Mutating a nanobody against an acyl carrier protein

Target, an acyl carrier protein from unclassified Ottowia (possibly one domain of it): MTSPVAHELLRLAQRFFKIDQAAIQPDTPLNAVGDSLDMVDFLADVEAEFGIAISDADLADARSVGDLATVVERLCAEKQAKAGAKVAS

Starting binder, a nanobody of 121 residues: QVQLVESGGGLVQAGGSLRLSCTASGYTSGIKAMAWYRQAPGKERELVAAILVEWFTNYADSVKGRFTISRDNTKNTVSLQMDSLKPEDTAVYYCNAVVKLPGRRRPEEFWGQGTQVTVSS

Predicted structure:
């Protein structure tokens, strides 16, 4: 996946976890990228970068890097839709 | 803030089992991850196990296959099942929670008071 969100997510992951971007594939398990506590800190950076909130429910089925990118894309889209609805009211 | 209360520590013979439990109270909706650390006399505190969500757990190499961390979000508890205990597992075990508080930029850590685990040979 080469979406702008996926590209930014990979850049953040490479910088945070100090890993080669070529070693991260869409099917790379998230728990192979870093440990649970580092992942919390990384996800806080992701939340700040995209202006979203990632819940435990969002992560329940997001096992891979590609899954996380999809979650972030969806949350960004939901944020944009909510912003449009707020103006309409 | 978050308060953490550990239980389940005690004295056990080598090869035995214990189950530690830690219950969180206060602002628990912001808890992102929970963990167990331990500190033996004269040693630095070390991570034993951590859990983000059910499928995302990490263990110290010295406890892999013997210890199992689990988390029940409905009761805001984290547990550590400790099997095949060894004398070198003797330590004070501390519960840890990583929490995103309202109005804070980064997650913050909260700690329990610790519970003693002693494994006799």
């Amino acid at each position: 996946m080469t979406s702008p969100v996926a590209h930014e997510l990979l850049r953040l992951a490479q910088r945070f976890f100090k890993i080669d971007q070529a070693a991260i594939q869409p099917d790379t398990p998230l728990n192979a990228v870093g440990d649970s506590l580092d992942m919390v800190d990384f996800l806080a950076d992701v939340e700040a970068e995209f202006g979203i909130a990632i819940s435990d429910a969002d992560l329940a089925d997001a096992r891979s890097v590609g899954d996380l990118a999809t979650v972030v894309e969806r949350l960004c889209a939901e944020k944009q839709a909510k912003a449009g609805a707020k103006v309409a009211s | 803030q978050v308060q953490l209360v550990e239980s389940g520590g005690g004295l056990v013979q080598a090869g035995g089992s214990l189950r530690l439990s830690c219950t969180a109270s206060g602002y628990t909706s912001g808890i992102k991850a929970m963990a167990w650390y331990r500190q033996a006399p004269g040693k630095e505190r070390e991570l034993v196990a951590a859990i983000l969500v059910e499928w995302f757990t990490n263990y110290a190499d010295s406890v892999k296959g013997r210890f199992t961390i689990s988390r029940d979000n409905t009761k805001n508890t984290v547990s550590l099942q400790m099997d095949s205990l060894k004398p070198e597992d003797t330590a004070v075990y501390y519960c840890n929670a990583v929490v995103k508080l309202p109005g804070r930029r980064r997650p913050e850590e909260f700690w329990g008071q610790g519970t003693q685990v002693t494994v006799s040979s």

The site is mostly helical. Target S36, L37, M39, V40 and A44 offer a largely nonpolar surface, bordered by acidic D35, D41 and D45, with L30, N31 and the stretch from D56 to R63 nearby. The nanobody meets it with its three binding loops, CDR1 to CDR3, and part of its framework. Residues are numbered sequentially along each chain, without an antibody numbering scheme.

All structures and binding outcomes here are computed predictions, not measurements. Each mutant is made from the best design so far and compared with it.

1. Binder T57, in CDR2, only grazes target S36. Does T to A at position 57 tend to improve or spoil predicted binding?

Result: It tends to improve it, and the mutation is kept. A57 still only grazes S36, while binder R106 gains a hydrogen bond to the backbone of target D41. The local contacts do not explain the gain.

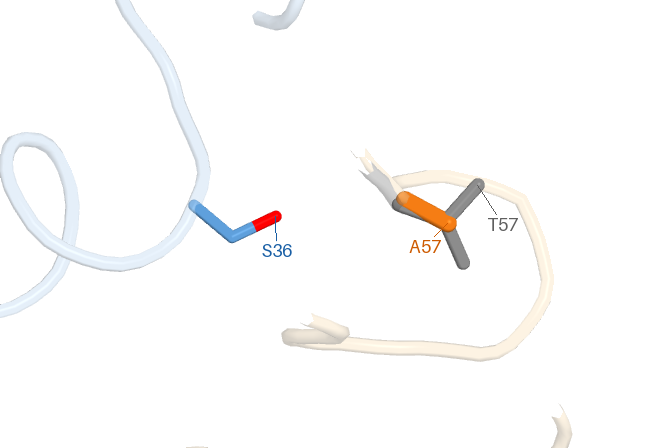
T to A at position 57 beside target S36, with the old side chain gray, the new one orange and the target blue. Dashes in these pictures mark polar contacts in a single prediction; the text counts only contacts that most of the models share.

2. Binder N58, in CDR2, rests against target D35 and hydrogen bonds to both the backbone and side chain of S36. Which tag fits the prediction for N to Y at position 58: better, worse or tie?

Result: Worse, by a wide margin, so N58 stays. The mutant cannot be placed on the target with confidence. A bulky ring probably cannot fit where the small amide makes its hydrogen bonds.

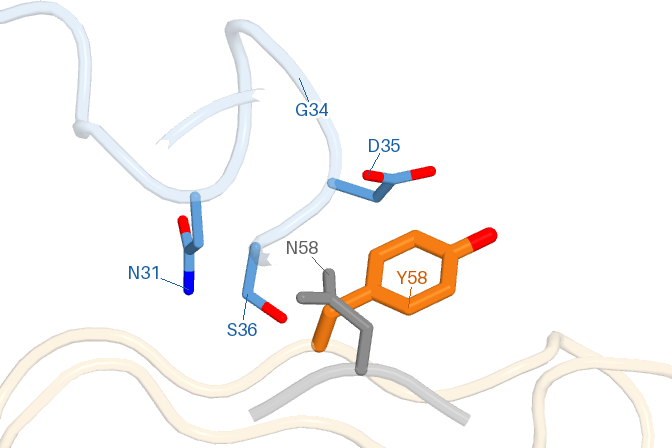
N to Y at position 58, with target N31, G34, D35 and S36.

3. Binder W55, in CDR2, lies against target L30, A62 and R63. After W to Y at position 55, how well is the binder expected to bind?

Result: Probably less well than before, so W55 stays. Tyrosine touches target A60 and R63 but loses L30 and A62. Its single ring seems too small to span the patch that tryptophan covers.

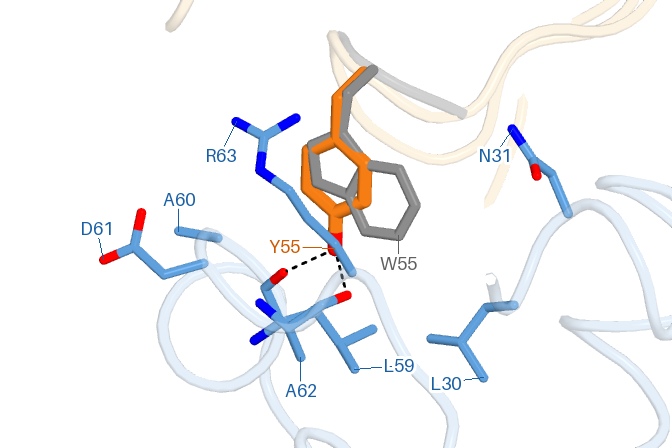
W to Y at position 55, with target L30, A60, A62 and R63.

4. Binder F56, in CDR2, nestles among target L30, N31, G34, D35, S36 and M39, and its backbone hydrogen bonds to S36. Is the mutant with F to I at position 56 predicted to outperform the best design so far?

Result: No, it falls far short and is dropped. Isoleucine keeps the backbone bond but packs only against L30, and binder L47 loses contact with target L37. Being hydrophobic is apparently not enough without the broad, flat ring.

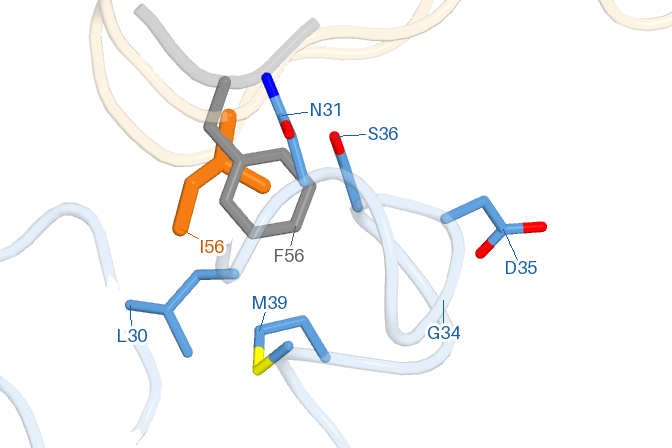
F to I at position 56, with target L30, N31, S36 and M39.

5. Binder L52, in CDR2, sits against target S36 and M39. Were the binder to carry L to I at position 52, how would it fare in the prediction?

Result: Likely far worse, so L52 stays. Isoleucine keeps both contacts and adds target V40, but binder R71 loses a salt bridge to target D56. Branching next to the backbone may shift how the loop sits, outweighing the added contact.

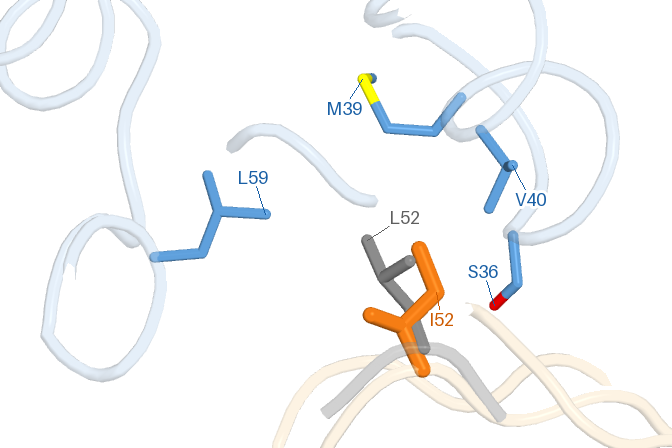
L to I at position 52, with target S36, M39, V40 and L59.

6. Binder L52 thus still meets target S36 and M39. Does L to Y at position 52 tend to improve or spoil modelled binding?

Result: It tends to spoil it badly, and the mutation is discarded. No reliable arrangement of the complex emerges, so there are no new contacts to read. Crowding by the larger ring is one plausible cause.

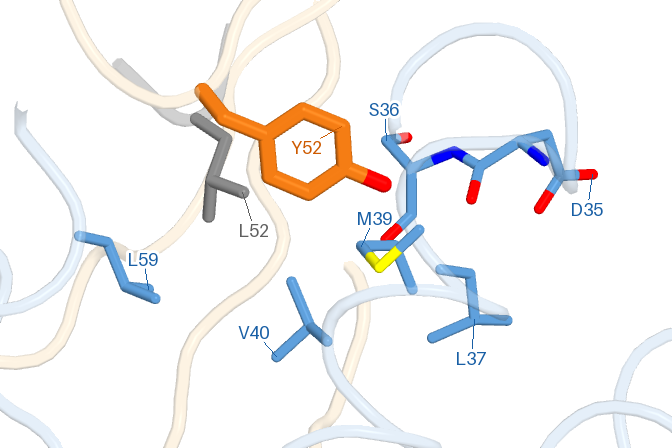
L to Y at position 52, with target S36, L37, M39 and V40.

7. Binder V98, in CDR3, makes only glancing contact with target L37 and V40. Is V to K at position 98 computed to be better, worse or a tie?

Result: Better, and K98 is carried forward with A57. Lysine lies along L37 and V40 and forms a salt bridge with target D41. Its long hydrocarbon stem probably suits the nonpolar pair while delivering a positive charge to the acid beyond. Elsewhere, binder W55 gains a hydrogen bond to the backbone of target L59, binder R105 reaches target A48, and binder R106 trades its hydrogen bond to the D41 backbone for packing.

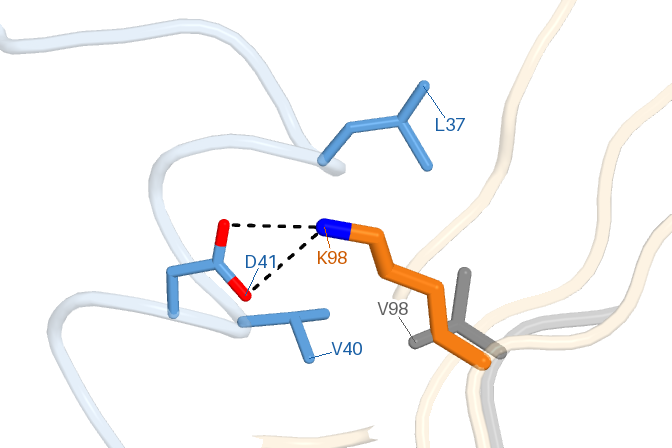
V to K at position 98, with target L37, V40 and D41.

8. Binder F56 now contacts target L30, N31, D35, S36 and M39. After F to L at position 56, how well is the binder predicted to bind?

Result: Probably much less well, so F56 stays. Leucine makes a backbone hydrogen bond to S36 but packs against only N31 and M39. Like isoleucine, it seems unable to cover the surface that the ring does.

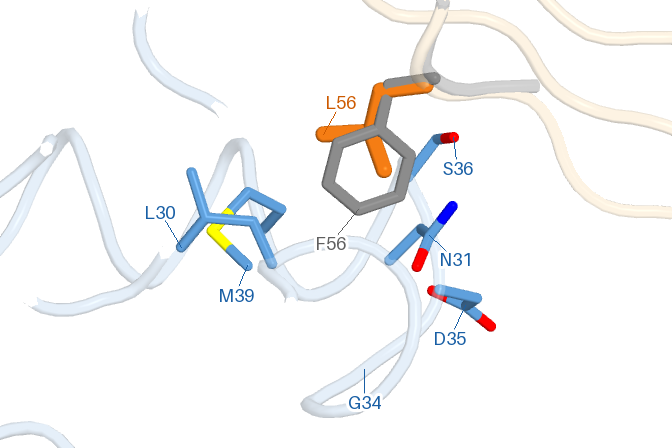
F to L at position 56, with target L30, N31, D35, S36 and M39.

9. With K98 in place, binder L52 still touches target S36 and M39. Is L to Y at position 52 expected to outperform the best design so far in this setting?

Result: No, it underperforms and is not kept. This time tyrosine can be placed, and it adds target V40, L43 and L59, while binder K32 gains a salt bridge to target D56. However, binder W55 loses its hydrogen bonds to the backbone of target L59 and A60. The ring may win its contacts at that neighbour's expense.

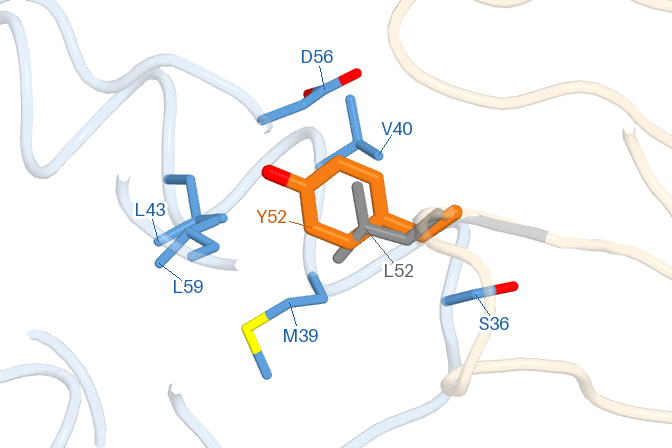
L to Y at position 52, with target M39, V40, L43, D56 and L59.

10. Binder L52 keeps its place against target S36 and M39. Were the binder to carry L to W at position 52, how would its predicted binding compare?

Result: Likely worse, so leucine remains. Tryptophan reaches the same target residues as tyrosine, and binder W55 loses the same hydrogen bonds. The repetition suggests that bulk here disturbs the seating of CDR2.

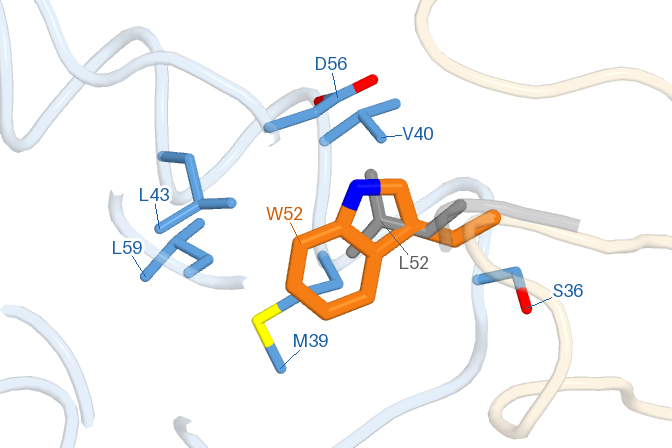
L to W at position 52, with target S36, M39, V40, L43 and L59.

11. Binder W55 covers target L30, A62 and R63 and hydrogen bonds to the backbone of L59 and A60. Does W to A at position 55 tend to improve or spoil computed binding?

Result: It tends to spoil it, so W55 stays. Alanine merely brushes A60 and R63, although binder V53 picks up target D56. As with tyrosine, the likely cost is the loss of tryptophan's wide surface and well-placed ring NH.

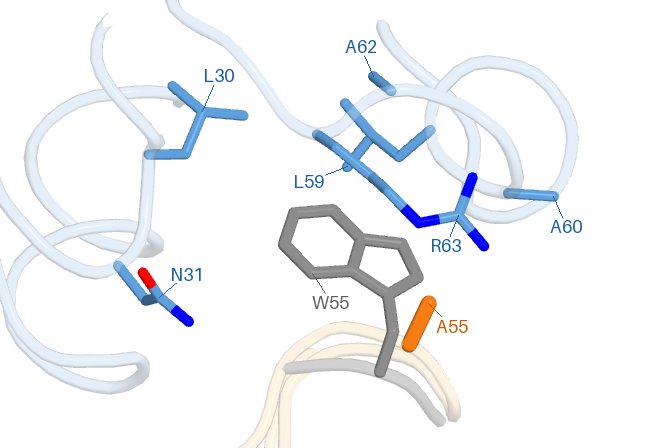
W to A at position 55, with target L30, L59, A60, A62 and R63.

12. Binder L52 spans target S36 and M39. Which tag fits the prediction for L to V at position 52: better, worse or tie?

Result: Worse, and greatly so, which leaves L52 in place. Valine holds S36 but loses M39, and binder W55 loses its bond to the backbone of target A60. Valine is probably too short, and it shares isoleucine's branch next to the backbone.

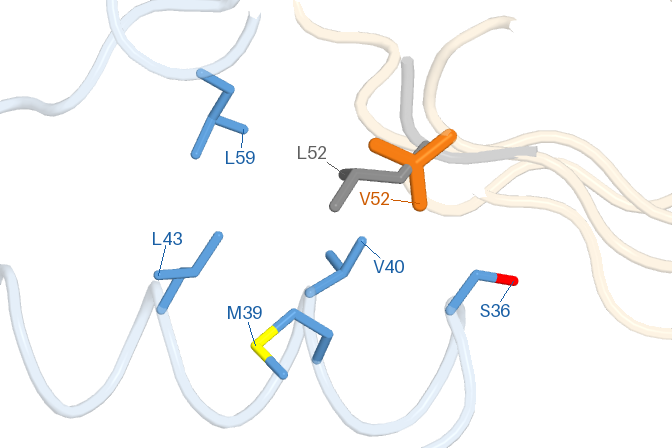
L to V at position 52, with target S36, M39 and V40.

13. Binder N58 still leans on target D35 and hydrogen bonds to S36. After N to S at position 58, how well is the binder expected to bind?

Result: Probably less well than before, so N58 stays. Serine makes the same kinds of contact, while binder L52 shifts from target S36 to V40 and binder Y37 meets target L37. These changes do not clearly explain the loss, though asparagine's length may hold a better spacing.

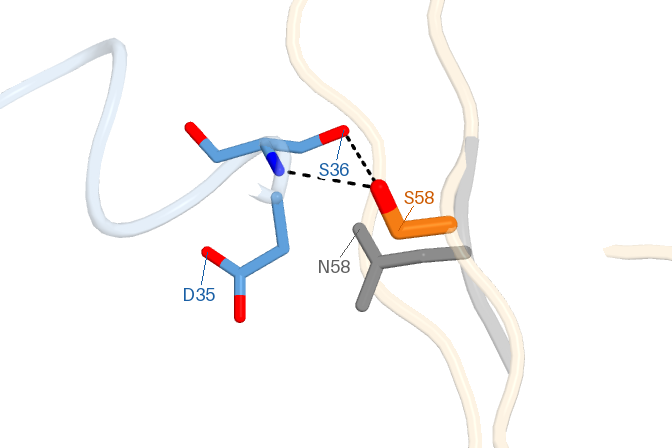
N to S at position 58, with target D35 and S36.

14. Binder F56 lies among target L30, N31, D35, S36 and M39. Is the mutant with F to W at position 56 predicted to outperform the best design so far?

Result: No, it underperforms severely and is dropped. Tryptophan keeps most of these contacts but loses D35, and binder W55 loses its bond to the backbone of target A60. The spot seems to need phenylalanine's particular size and shape, since another aromatic does not substitute.

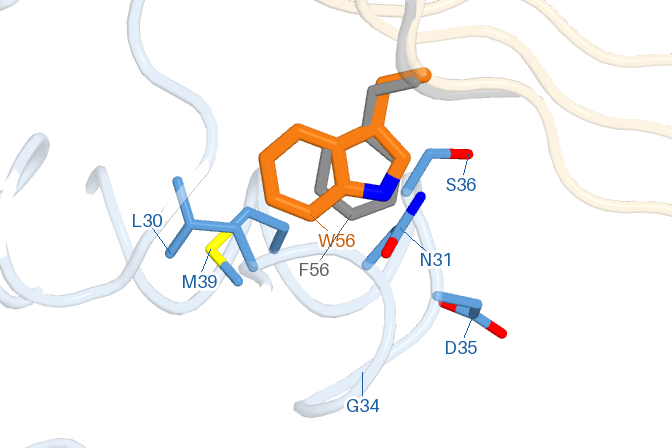
F to W at position 56, with target L30, N31, D35, S36 and M39.

15. Binder K32, in CDR1, rests on target V40. Were the binder to carry K to H at position 32, how would it fare in the prediction?

Result: Likely better, and H32 joins A57 and K98. Histidine itself only skims target V40 and D56, but binder I31 gains target L43 and I54, and binder F56 regains target G34. Binder W55, R105 and R106 each give up a contact. The benefit may be indirect, with the loss of the long lysine letting I31 settle onto a nonpolar patch.

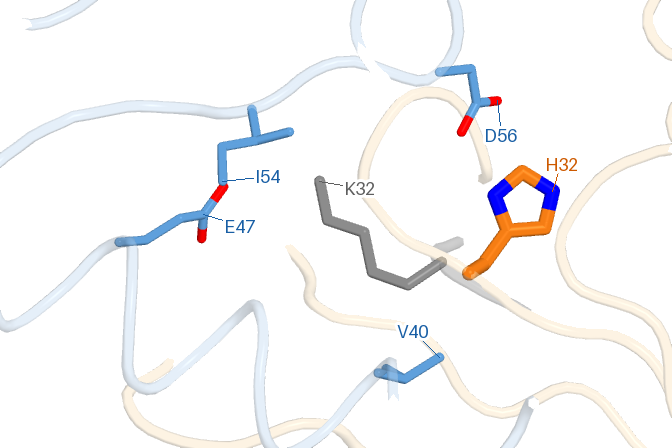
K to H at position 32, with target V40, E47, I54 and D56.

16. Binder I31, in CDR1, now contacts target V40, L43, E47 and I54. Does I to L at position 31 tend to improve or spoil predicted binding?

Result: It seems to do neither, and I31 is retained. Leucine exchanges V40 for target A44 and keeps the rest. This patch appears to accept either shape of medium-sized hydrophobic side chain.

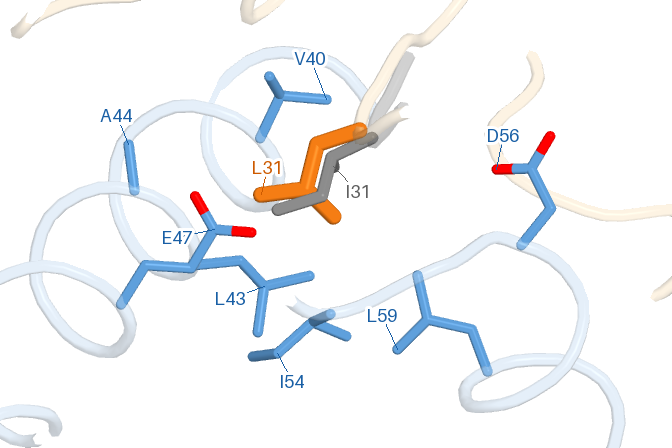
I to L at position 31, with target V40, L43, A44, E47 and I54.

17. Binder F56 touches target L30, N31, G34, D35, S36 and M39, with a backbone hydrogen bond to S36. Is F to T at position 56 computed to be better, worse or a tie?

Result: Worse, so F56 stays. Threonine preserves the backbone bond but packs against N31 alone. A small polar side chain probably leaves most of the ring's space unfilled.

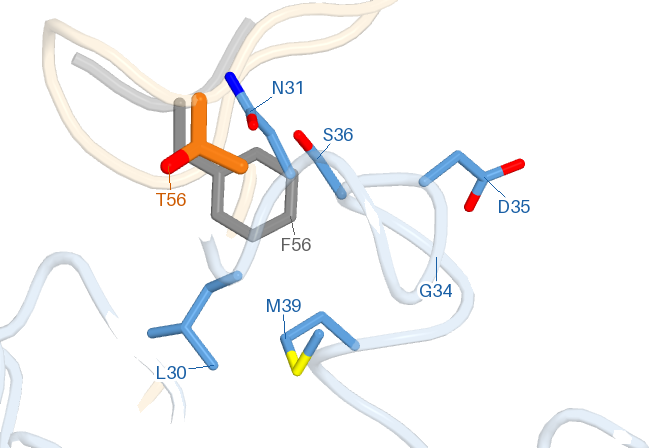
F to T at position 56, with target L30, N31, G34, S36 and M39.

18. With H32 present, binder L52 continues to meet target S36 and M39. After L to I at position 52, how well is this binder predicted to bind?

Result: Probably less well than before, so L52 stays. Isoleucine again keeps both contacts and adds target V40. The contacts do not account for the loss, which is nonetheless consistent with a preference for leucine's branching pattern.

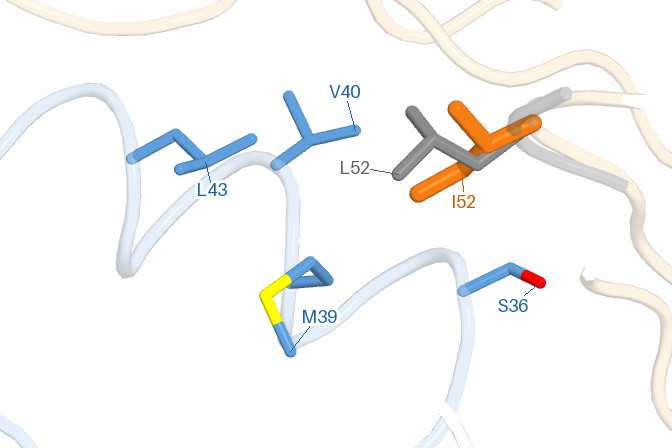
L to I at position 52, with target S36, M39, V40 and L43.

The best design overall carries T to A at position 57, V to K at position 98 and K to H at position 32. It is predicted to bind far better than the starting design, and its interface is modelled with confidence.

Its sequence: QVQLVESGGGLVQAGGSLRLSCTASGYTSGIHAMAWYRQAPGKERELVAAILVEWFANYADSVKGRFTISRDNTKNTVSLQMDSLKPEDTAVYYCNAKVKLPGRRRPEEFWGQGTQVTVSS

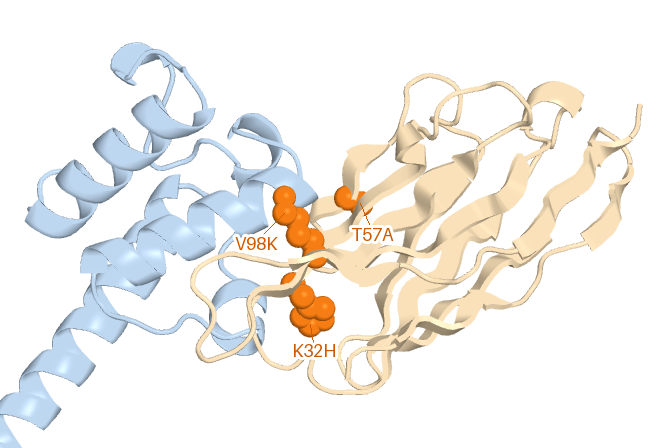
The whole final complex, with the target pale blue, the binder pale orange and the side chains that differ from the start as orange spheres.

The predictions favor a binder anchored by a closely fitted CDR2. They prefer leucine at position 52 against target S36 and M39, and tryptophan at 55 across target L30, A62 and R63, bonded to the backbone of A60. They also prefer phenylalanine at 56 among target L30, N31, G34 to S36 and M39, and asparagine at 58 to hydrogen bond with target S36.

Around that core, they favor a long, positive side chain at binder position 98, where lysine crosses target L37 and V40 to reach D41. Isoleucine or leucine at 31 suits target L43 and I54. Histidine at 32 and alanine at 57 are preferred despite making little contact themselves. Binder A35, L47 and A50 surround target L37, and binder K100 and P107 meet the helix around target A44, though no mutant tests these positions.

The changes to avoid, as modelled, are shrinking the side chain at 55, shrinking or enlarging those at 52, 56 and 58, and moving the branch at 52. In this loop, touching more of the target does not by itself improve predicted binding, and shape appears to matter more.